# Designing a minibinder for an AraC family transcriptional regulator from Burkholderiales

Target sequence: MEPRFVDRAPLQVTGMKIITKPMSPEIPQLWPRFVSRIEEIDAILEPEVSYGVMEMLSGEPGGLSYLAAVSVAHAKLPLPEGMTSEEIPGGPYAVFEFPLADVGSAFGYIFETWLPASDYVQAASPIFERYNEKFDPTSPSSLVEAYIPIRPRSSVA

Starting binder: NYLYLLGESALALASAREYYRIFRRGGGRPLTEEEIERLVEEFPEEYREIAREIFEEMRRLLAER

The two are predicted to dock like this:
Amino acid sequence: MEPRFVDRAPLQVTGMKIITKPMSPEIPQLWPRFVSRIEEIDAILEPEVSYGVMEMLSGEPGGLSYLAAVSVAHAKLPLPEGMTSEEIPGGPYAVFEFPLADVGSAFGYIFETWLPASDYVQAASPIFERYNEKFDPTSPSSLVEAYIPIRPRSSVA
Amino acid sequence: NYLYLLGESALALASAREYYRIFRRGGGRPLTEEEIERLVEEFPEEYREIAREIFEEMRRLLAER
């Protein structure tokens, strides 16, 4: 599996965030709560696209921030109750596409095989998934996109 | 170390959006248990239990509105 490399502009997103742990069932449980409330969000840029935005929390071992969100032109205040708005940083990303059936093994490959062998390291920006209108949950061959923020590995001569 | 549940998150999102799309197309009418089971049957067997859980949760959440 070889990634595409893209340089993204910063992107504003609005959604619902939970603080949890990797592999927590709270993450899939968040999605129905968020989806049922998407219409409350103003200025949606990509009505058929959703983002899952992940960050490891500093100072909390095993802690994870997960944000279920949509892109917006701007964060129109006040936000709906229980929602937040964040900016996904611009910059270079490695983009991996893989079938839904392979999602678990794909992330293992990305972080345990591809990234260590690459000319890159993970940048300090969030990792995110992007789900577009073509995603079909009844087809295991439907493609999921994972965006890995990257920066050049330090040169050692 | 990242998100072994990402497959379940993708499935949860997509199932929730599918329910919402059908719900909106139907003018806000909740889906019946029979309709939910027909949708679930379209999923690969390994995904059916999760899809059912998401459809039922969407029905509950949207009924509160």

All structures and effects on binding described here are computed predictions, not laboratory measurements.

## Helix 3 and the N-terminal loop

Step 1. What does M58I, in helix 3 of the starting binder, do?

Result: It is expected to reduce affinity greatly, so the starting design remains the reference. M58 lies across target P32, V35 and S36, whereas I58 reaches only P32. Binder Y20 and R24 also stop packing against target E39. A long, flexible side chain probably covers this target helix better than a shorter, β-branched one.

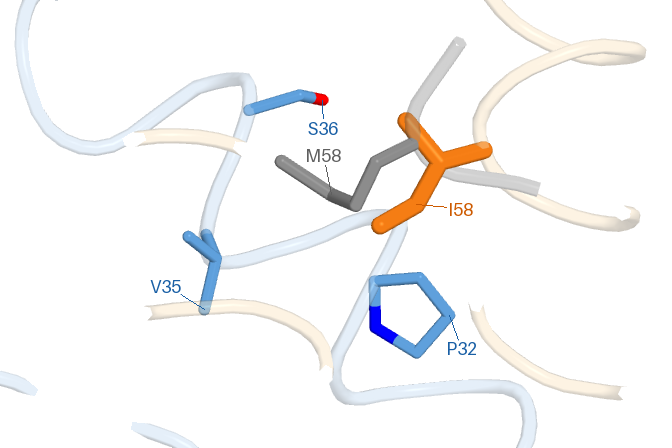
Binder edit M58I beside target P32, V35 and S36, with the old side chain gray, the new one orange and target residues blue, as in all close-ups. Each close-up shows one of several predicted models, with close polar atoms joined by dashes; only those that persist from model to model count as bonds in the text.

Step 2. How does Y4L, in the binder's N-terminal loop, compare?

Result: Predicted affinity is about unchanged, and the reference stays. Y4 only grazes target M23 and E112, and L4 finds no steady partner. The ring seems to contribute little in this design.

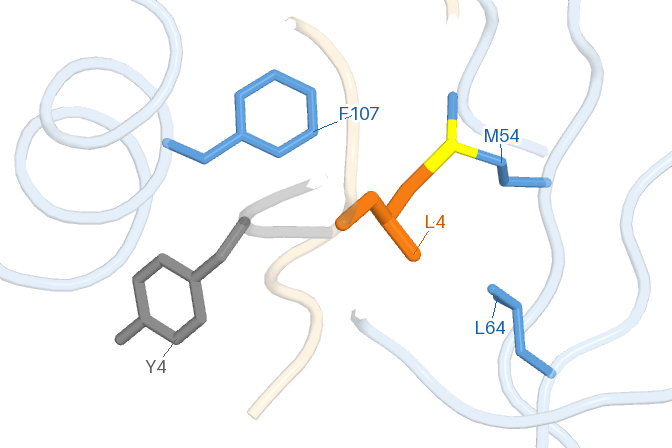
Y4L near target M54, L64 and F107, with the old binder overlaid on the new pose.

Step 3. What follows from L3P in that loop together with A16P in helix 1?

Result: The pair is strongly disfavored by the calculation and is dropped. In the reference, L3 brushes target P22 and M23, and A16 rests against target P32 and V35. The variant cannot be placed reliably. Proline within a helix removes a backbone hydrogen bond, making A16P a plausible cause, though neither edit is tested alone.

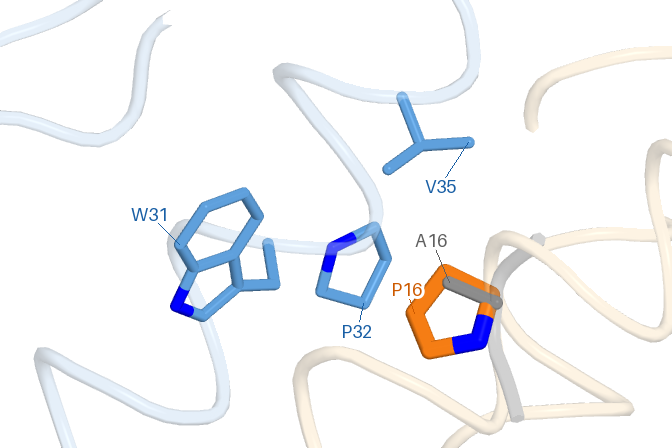
A16P with target W31, P32 and V35.

## The loops and the start of helix 1

Step 4. How does the binder fare with P44V, in the loop between helices 2 and 3?

Result: It comes out far behind in the prediction, and P44 stays. The proline sits against target T138 and P140, while the valine variant has no dependable binding pose. Proline restricts the backbone, so it may hold this turn in shape as well as supplying a contact.

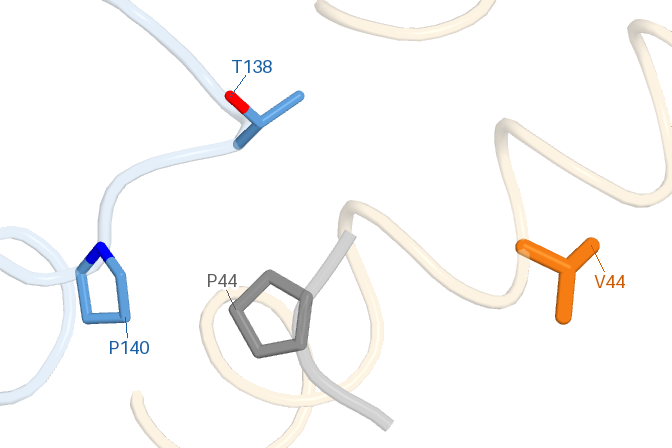
P44V near target T138 and P140, with the variant overlaid on the earlier design's pose.

Step 5. What happens when L5A in the N-terminal loop accompanies S9P in helix 1?

Result: The variant draws level in the prediction and is not adopted. Shortening L5 gives up its contact with target M23. P9 settles against target I27, which S9 only skims, and binder R17 gains a hydrogen bond to the backbone of target V49. The effects may be small or may cancel. Proline is generally easier to accommodate in a helix's first turn than in its middle.

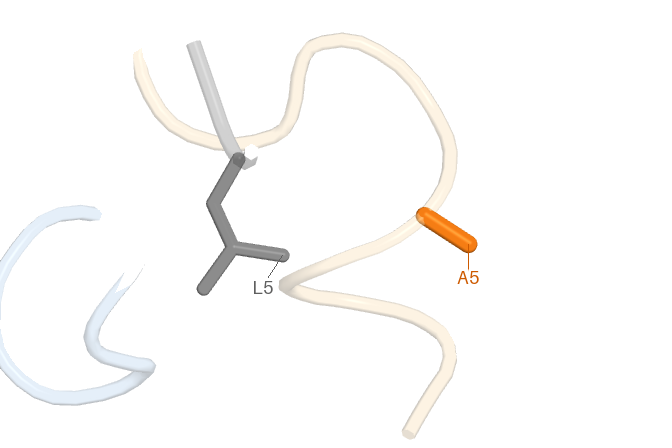
L5A, with the old binder overlaid on the new pose and no target residue near enough to draw.

Step 6. What is the effect of Y2I, near the binder's N-terminus?

Result: The calculation shows no real preference, so Y2 remains. The tyrosine lies against target M56, F111 and I127, while isoleucine makes only glancing contact with target P22, M56 and L64. Binder L3 now meets target F107, suggesting that the loop can compensate through a neighboring residue.

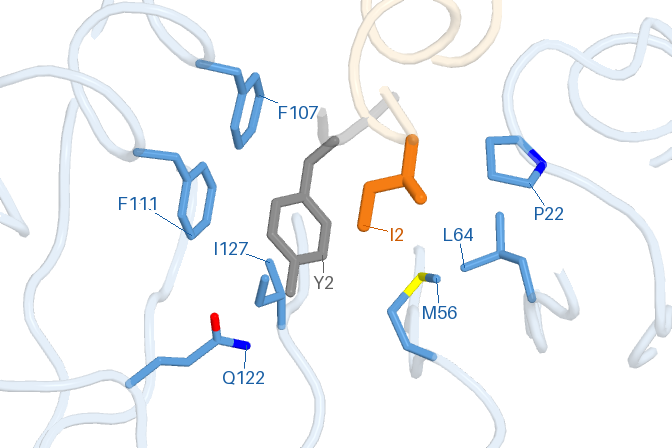
Y2I among target P22, M56, L64, F107, F111, Q122 and I127.

Step 7. Where does A12F, in helix 1, leave the design?

Result: It is a poorer predicted binder, and A12 is retained. Alanine touches target P28. Phenylalanine extends to target Q29 and P32 too, but binder I54 loses its own contact with P32. The ring may crowd a surface that helix 3 already covers, so added contact need not be a gain.

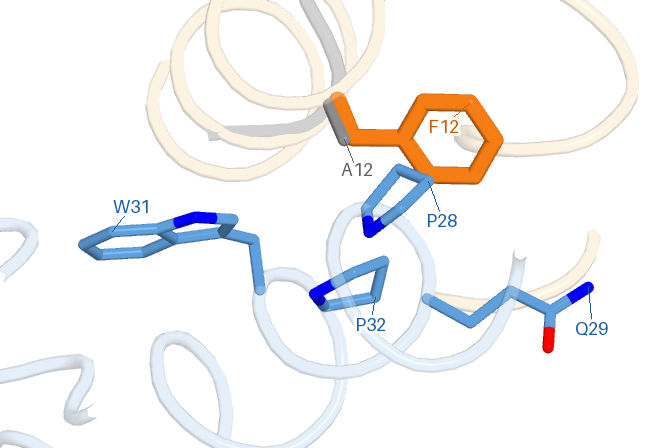
A12F with target P28, Q29, W31 and P32.

Step 8. What does F43Y, in the loop after helix 2, change?

Result: Expected affinity stays much the same, as does the reference. Both rings lie against target P137 and T138. The added hydroxyl finds no hydrogen-bond partner on the target, so the shared ring probably does the work.

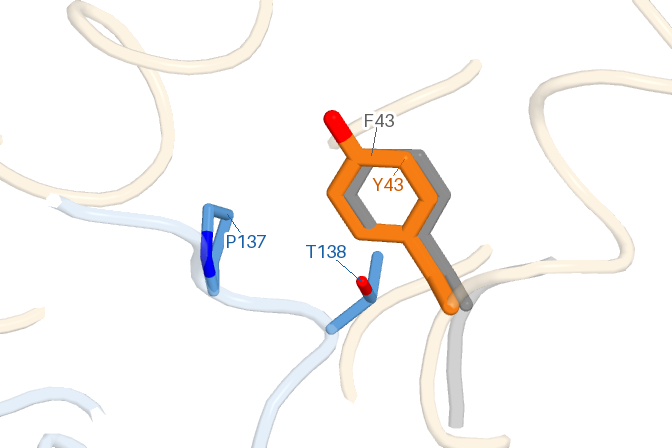
F43Y beside target P137 and T138.

## Along the three helices

Step 9. How does R65M, at the binder's C-terminus, perform?

Result: It is neither favored nor disfavored by the calculation and is not kept. R65 donates a hydrogen bond to the backbone of target S36, which methionine merely brushes. A bond at an exposed chain end competes with water, which may explain why losing it matters so little.

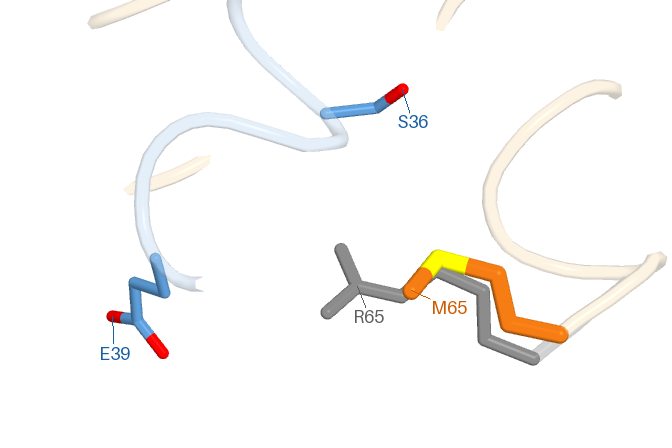
R65M near target S36 and E39.

Step 10. What comes of combining M58F and L61G in helix 3?

Result: The combination is a far poorer predicted binder and is discarded. In the reference, M58 covers target P32, V35 and S36, and L61 covers target P32 and R33. The variant yields no trustworthy pose. A rigid ring may fit badly where methionine bends, and glycine both removes a side chain and tends to destabilize helices. Either edit could be responsible.

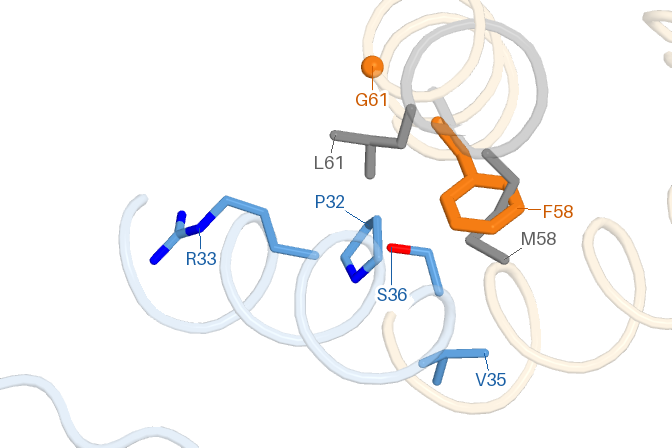
M58F and L61G with target P32, R33, V35 and S36.

Step 11. What does the calculation make of A10V in helix 1?

Result: It comes out about even, leaving the reference in place. Valine keeps alanine's contact with target Y131 and adds target L100 and V144. Meanwhile binder A16 loses target P32, and binder P44 loses target P140. There seems to be room for a slightly larger group, with no net benefit.

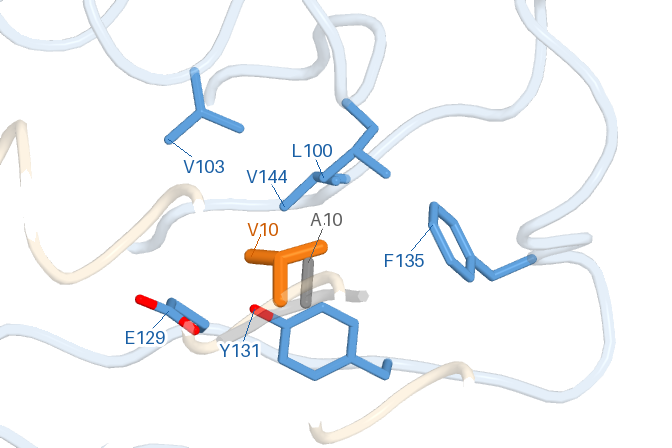
A10V among target L100, V103, E129, Y131, F135 and V144.

Step 12. How do A12L in helix 1 and E42T in helix 2 fare together?

Result: They are expected to reduce affinity sharply, and neither is kept. L12 touches target P28 just as alanine does, but binder E8 loses its contact there. T42, like E42, only grazes target T138. These modest changes do not explain so large a drop. Crowding at position 12 would agree with step 7, but the edits are not separated.

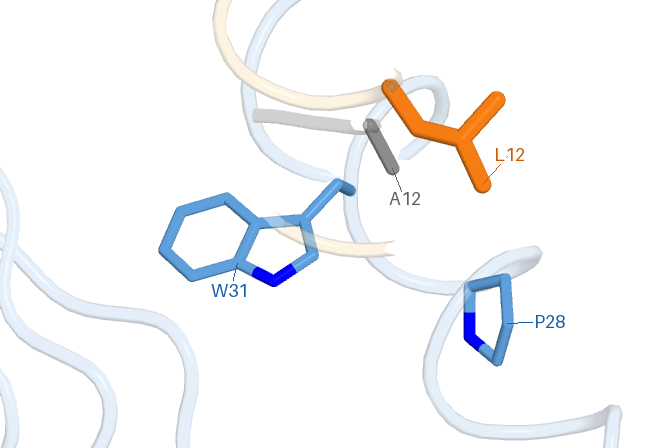
A12L beside target P28 and W31.

Step 13. What happens with Y2H in the N-terminal loop and L61F in helix 3?

Result: This variant falls far behind in the prediction and is set aside. The more polar H2 has no lasting contact in place of tyrosine's with target M56, F111 and I127. F61 keeps leucine's partners, target P32 and R33, yet the binder shifts, and its Y20 and R24 no longer pack against target E39. Polarity in the loop or bulk in the helix could each contribute.

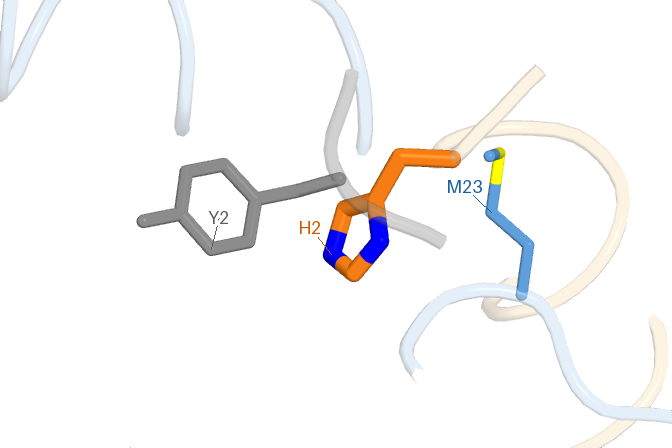
Y2H near target M23, with the old binder overlaid on the new pose.

Step 14. What is the outcome of E42D, in helix 2?

Result: Predicted affinity hardly moves, so E42 stays. Aspartate keeps the negative charge and sits more fully against target T138, while binder P44 loses target P140. Side-chain length appears to matter little here.

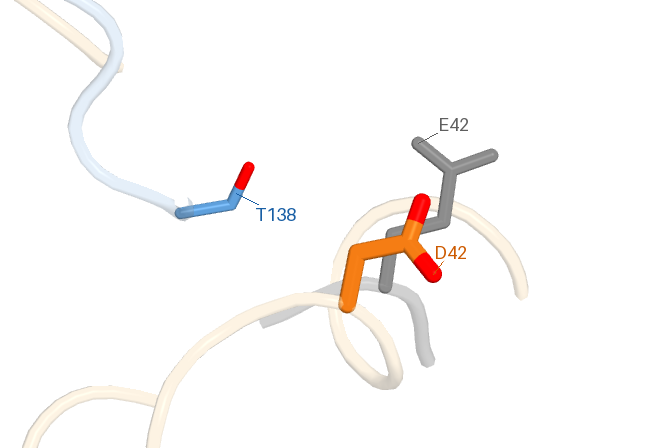
E42D beside target T138.

Step 15. How does L13F, in helix 1, compare with the reference?

Result: It is expected to enhance affinity and becomes the new reference. F13 has the same partners as leucine, target W31, S50 and Y131, and its larger, flat ring probably fills this aromatic-lined site better.

The polar contacts nearby also rearrange. Binder R17 gives up target V35 and its hydrogen bond to target S50, but bonds to the backbone of target N132 and F135. Binder R21 gains a salt bridge with target E48, while binder P44 loses target P140. Some of the benefit may therefore be indirect.

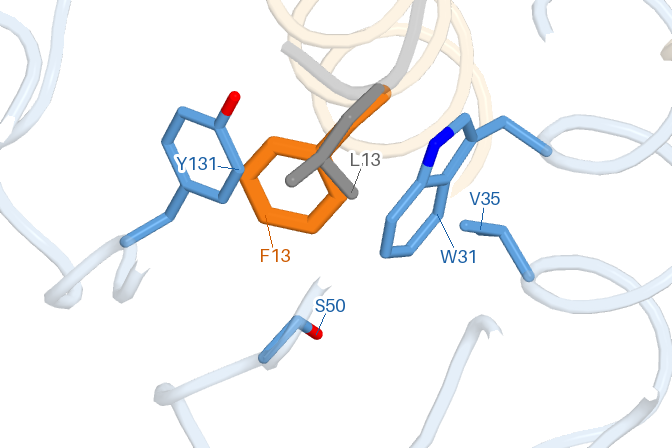
L13F with target W31, V35, S50 and Y131.

## The N-terminal loop and the helix faces

Step 16. What do L3I in the loop and L11V in helix 1 do to the design carrying F13?

Result: The pair comes out ahead in the prediction, and both edits enter the reference. In the F13 design, L3 contacts target M54, F107, F111 and I127. I3 keeps M54 and I127 but trades the phenylalanines for target M56 and L64, and binder Y4 takes up F107. V11 only skims target L100 and P137, whereas L11 rests on P137.

Binder F13 also gains target F135, and binder L61 gains target S36. The loop may share out the hydrophobic surface better, or the smaller V11 may let the helix settle. Neither edit can be credited alone.

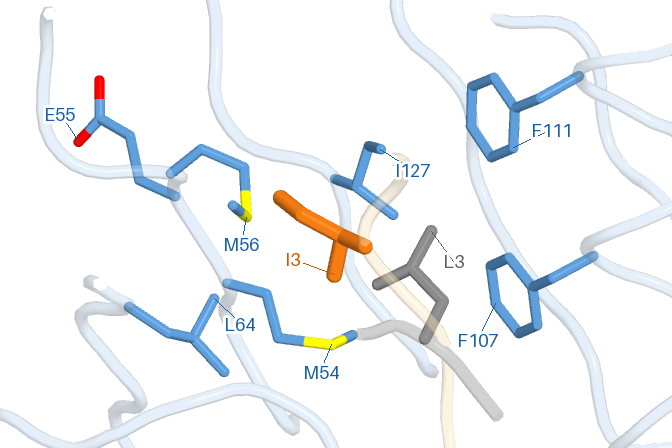
L3I among target M54, E55, M56, L64, F107, F111 and I127.

Step 17. What does Y2M do in the loop of this reference?

Result: It is about as good a predicted binder and is not carried forward. Y2 now lies against target F111 and E112. Methionine instead reaches target M54, E55, M56 and I127, while binder I3 loses M56. Neighbors appear to be exchanging the same surface, and as in step 6, position 2 does not need a ring.

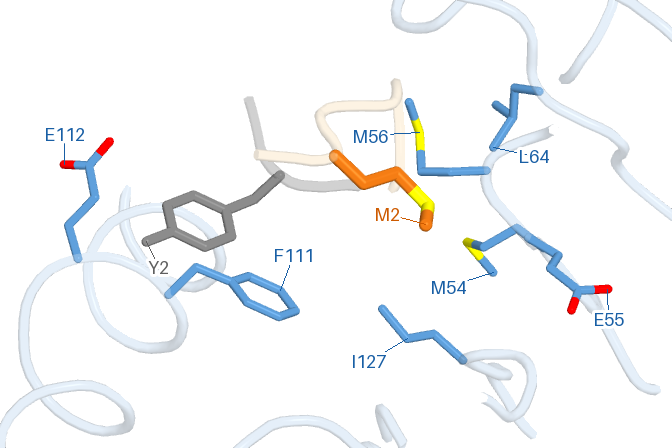
Y2M with target M54, E55, M56, L64, F111, E112 and I127.

Step 18. How does I3W in the loop fare alongside E42R in helix 2?

Result: Expected affinity is essentially level, and the reference holds. W3 leaves isoleucine's partners, target M54, M56, L64 and I127, for target F107 and F111. Binder Y4 loses F107, and binder Y2 picks up M56. R42 keeps glutamate's contact with target T138 and adds a hydrogen bond to it. The loop again seems to reshuffle, although opposing effects of the two edits cannot be excluded.

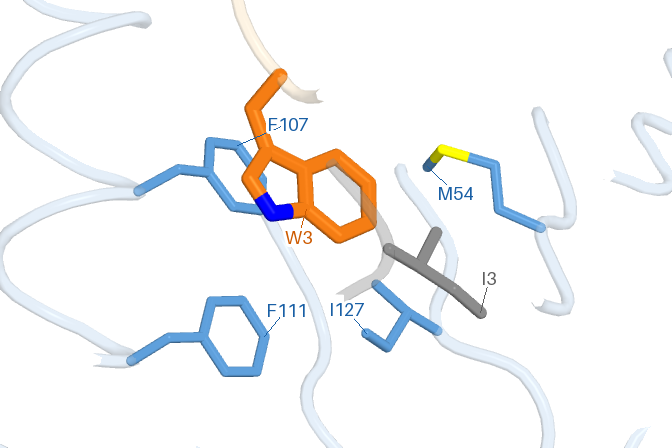
I3W near target M54, F107, F111 and I127, with the old binder overlaid on the new pose.

Step 19. What follows from I54W and L61I, both in helix 3?

Result: They are disfavored by the calculation and are not adopted. I54 rests on target P32, but tryptophan moves over to target P28 and Q29. I61 keeps target P32 and R33 and misses leucine's contact with target S36. Binder R21 also loses its hydrogen bond to the backbone of target E133. A poorer fit along the target helix is plausible, and either edit may cause it.

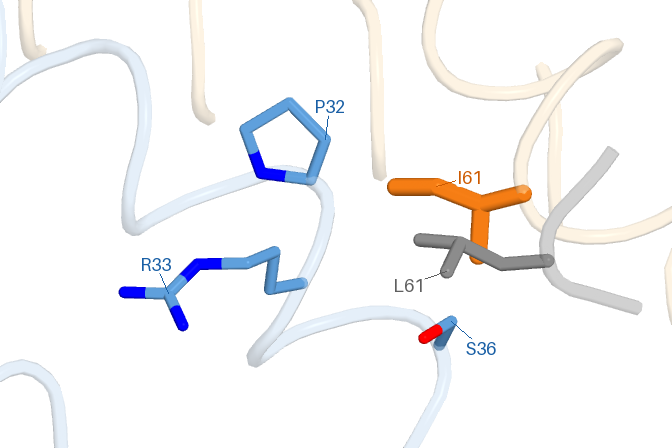
L61I beside target P32, R33 and S36.

## What this target wants from a binder

The best design is the reference from step 16, carrying L3I, L11V and L13F. It comes out far ahead of the start in the prediction, with a confidently modelled interface.

Final binder: NYIYLLGESAVAFASAREYYRIFRRGGGRPLTEEEIERLVEEFPEEYREIAREIFEEMRRLLAER

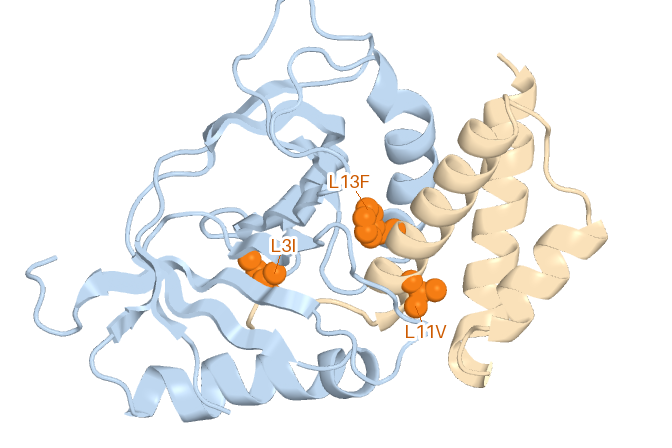
The whole final complex, with the target pale blue, the binder pale orange and side chains that differ from the start as orange spheres.

In binder helix 1, the predictions favor phenylalanine over leucine at position 13, among target W31, S50, Y131 and F135. They favor a small residue at 12, against target P28 and W31, while 10 accepts alanine or valine. A16 fits against target P32 and V35. Further along, R17 bonds to the target backbone, R21 pairs with target E48, and Y20 and R24 engage target E39. These polar residues are never edited, so their individual worth is unknown.

In helix 3, the predictions favor keeping the nonpolar I54, M58 and L61 along the target helix from P32 to S36. The evidence is clearest for M58, since 54 and 61 change only in paired edits. In the preceding loop, they favor P44 and accept either phenylalanine or tyrosine at 43, against target P137 and T138.

The binder's N-terminal loop offers hydrophobic side chains to target M54, M56, L64, F107, F111 and I127. It accepts several arrangements, with I3 favored in combination with V11. Positions 42 and 65 appear to offer little to gain.

The predictions argue against bulk at 12, isoleucine at 58 and valine at 44. Less certainly, because the evidence comes from paired edits, they also argue against proline in the middle of helix 1, glycine or large rings on the contact face of helix 3, and histidine at 2.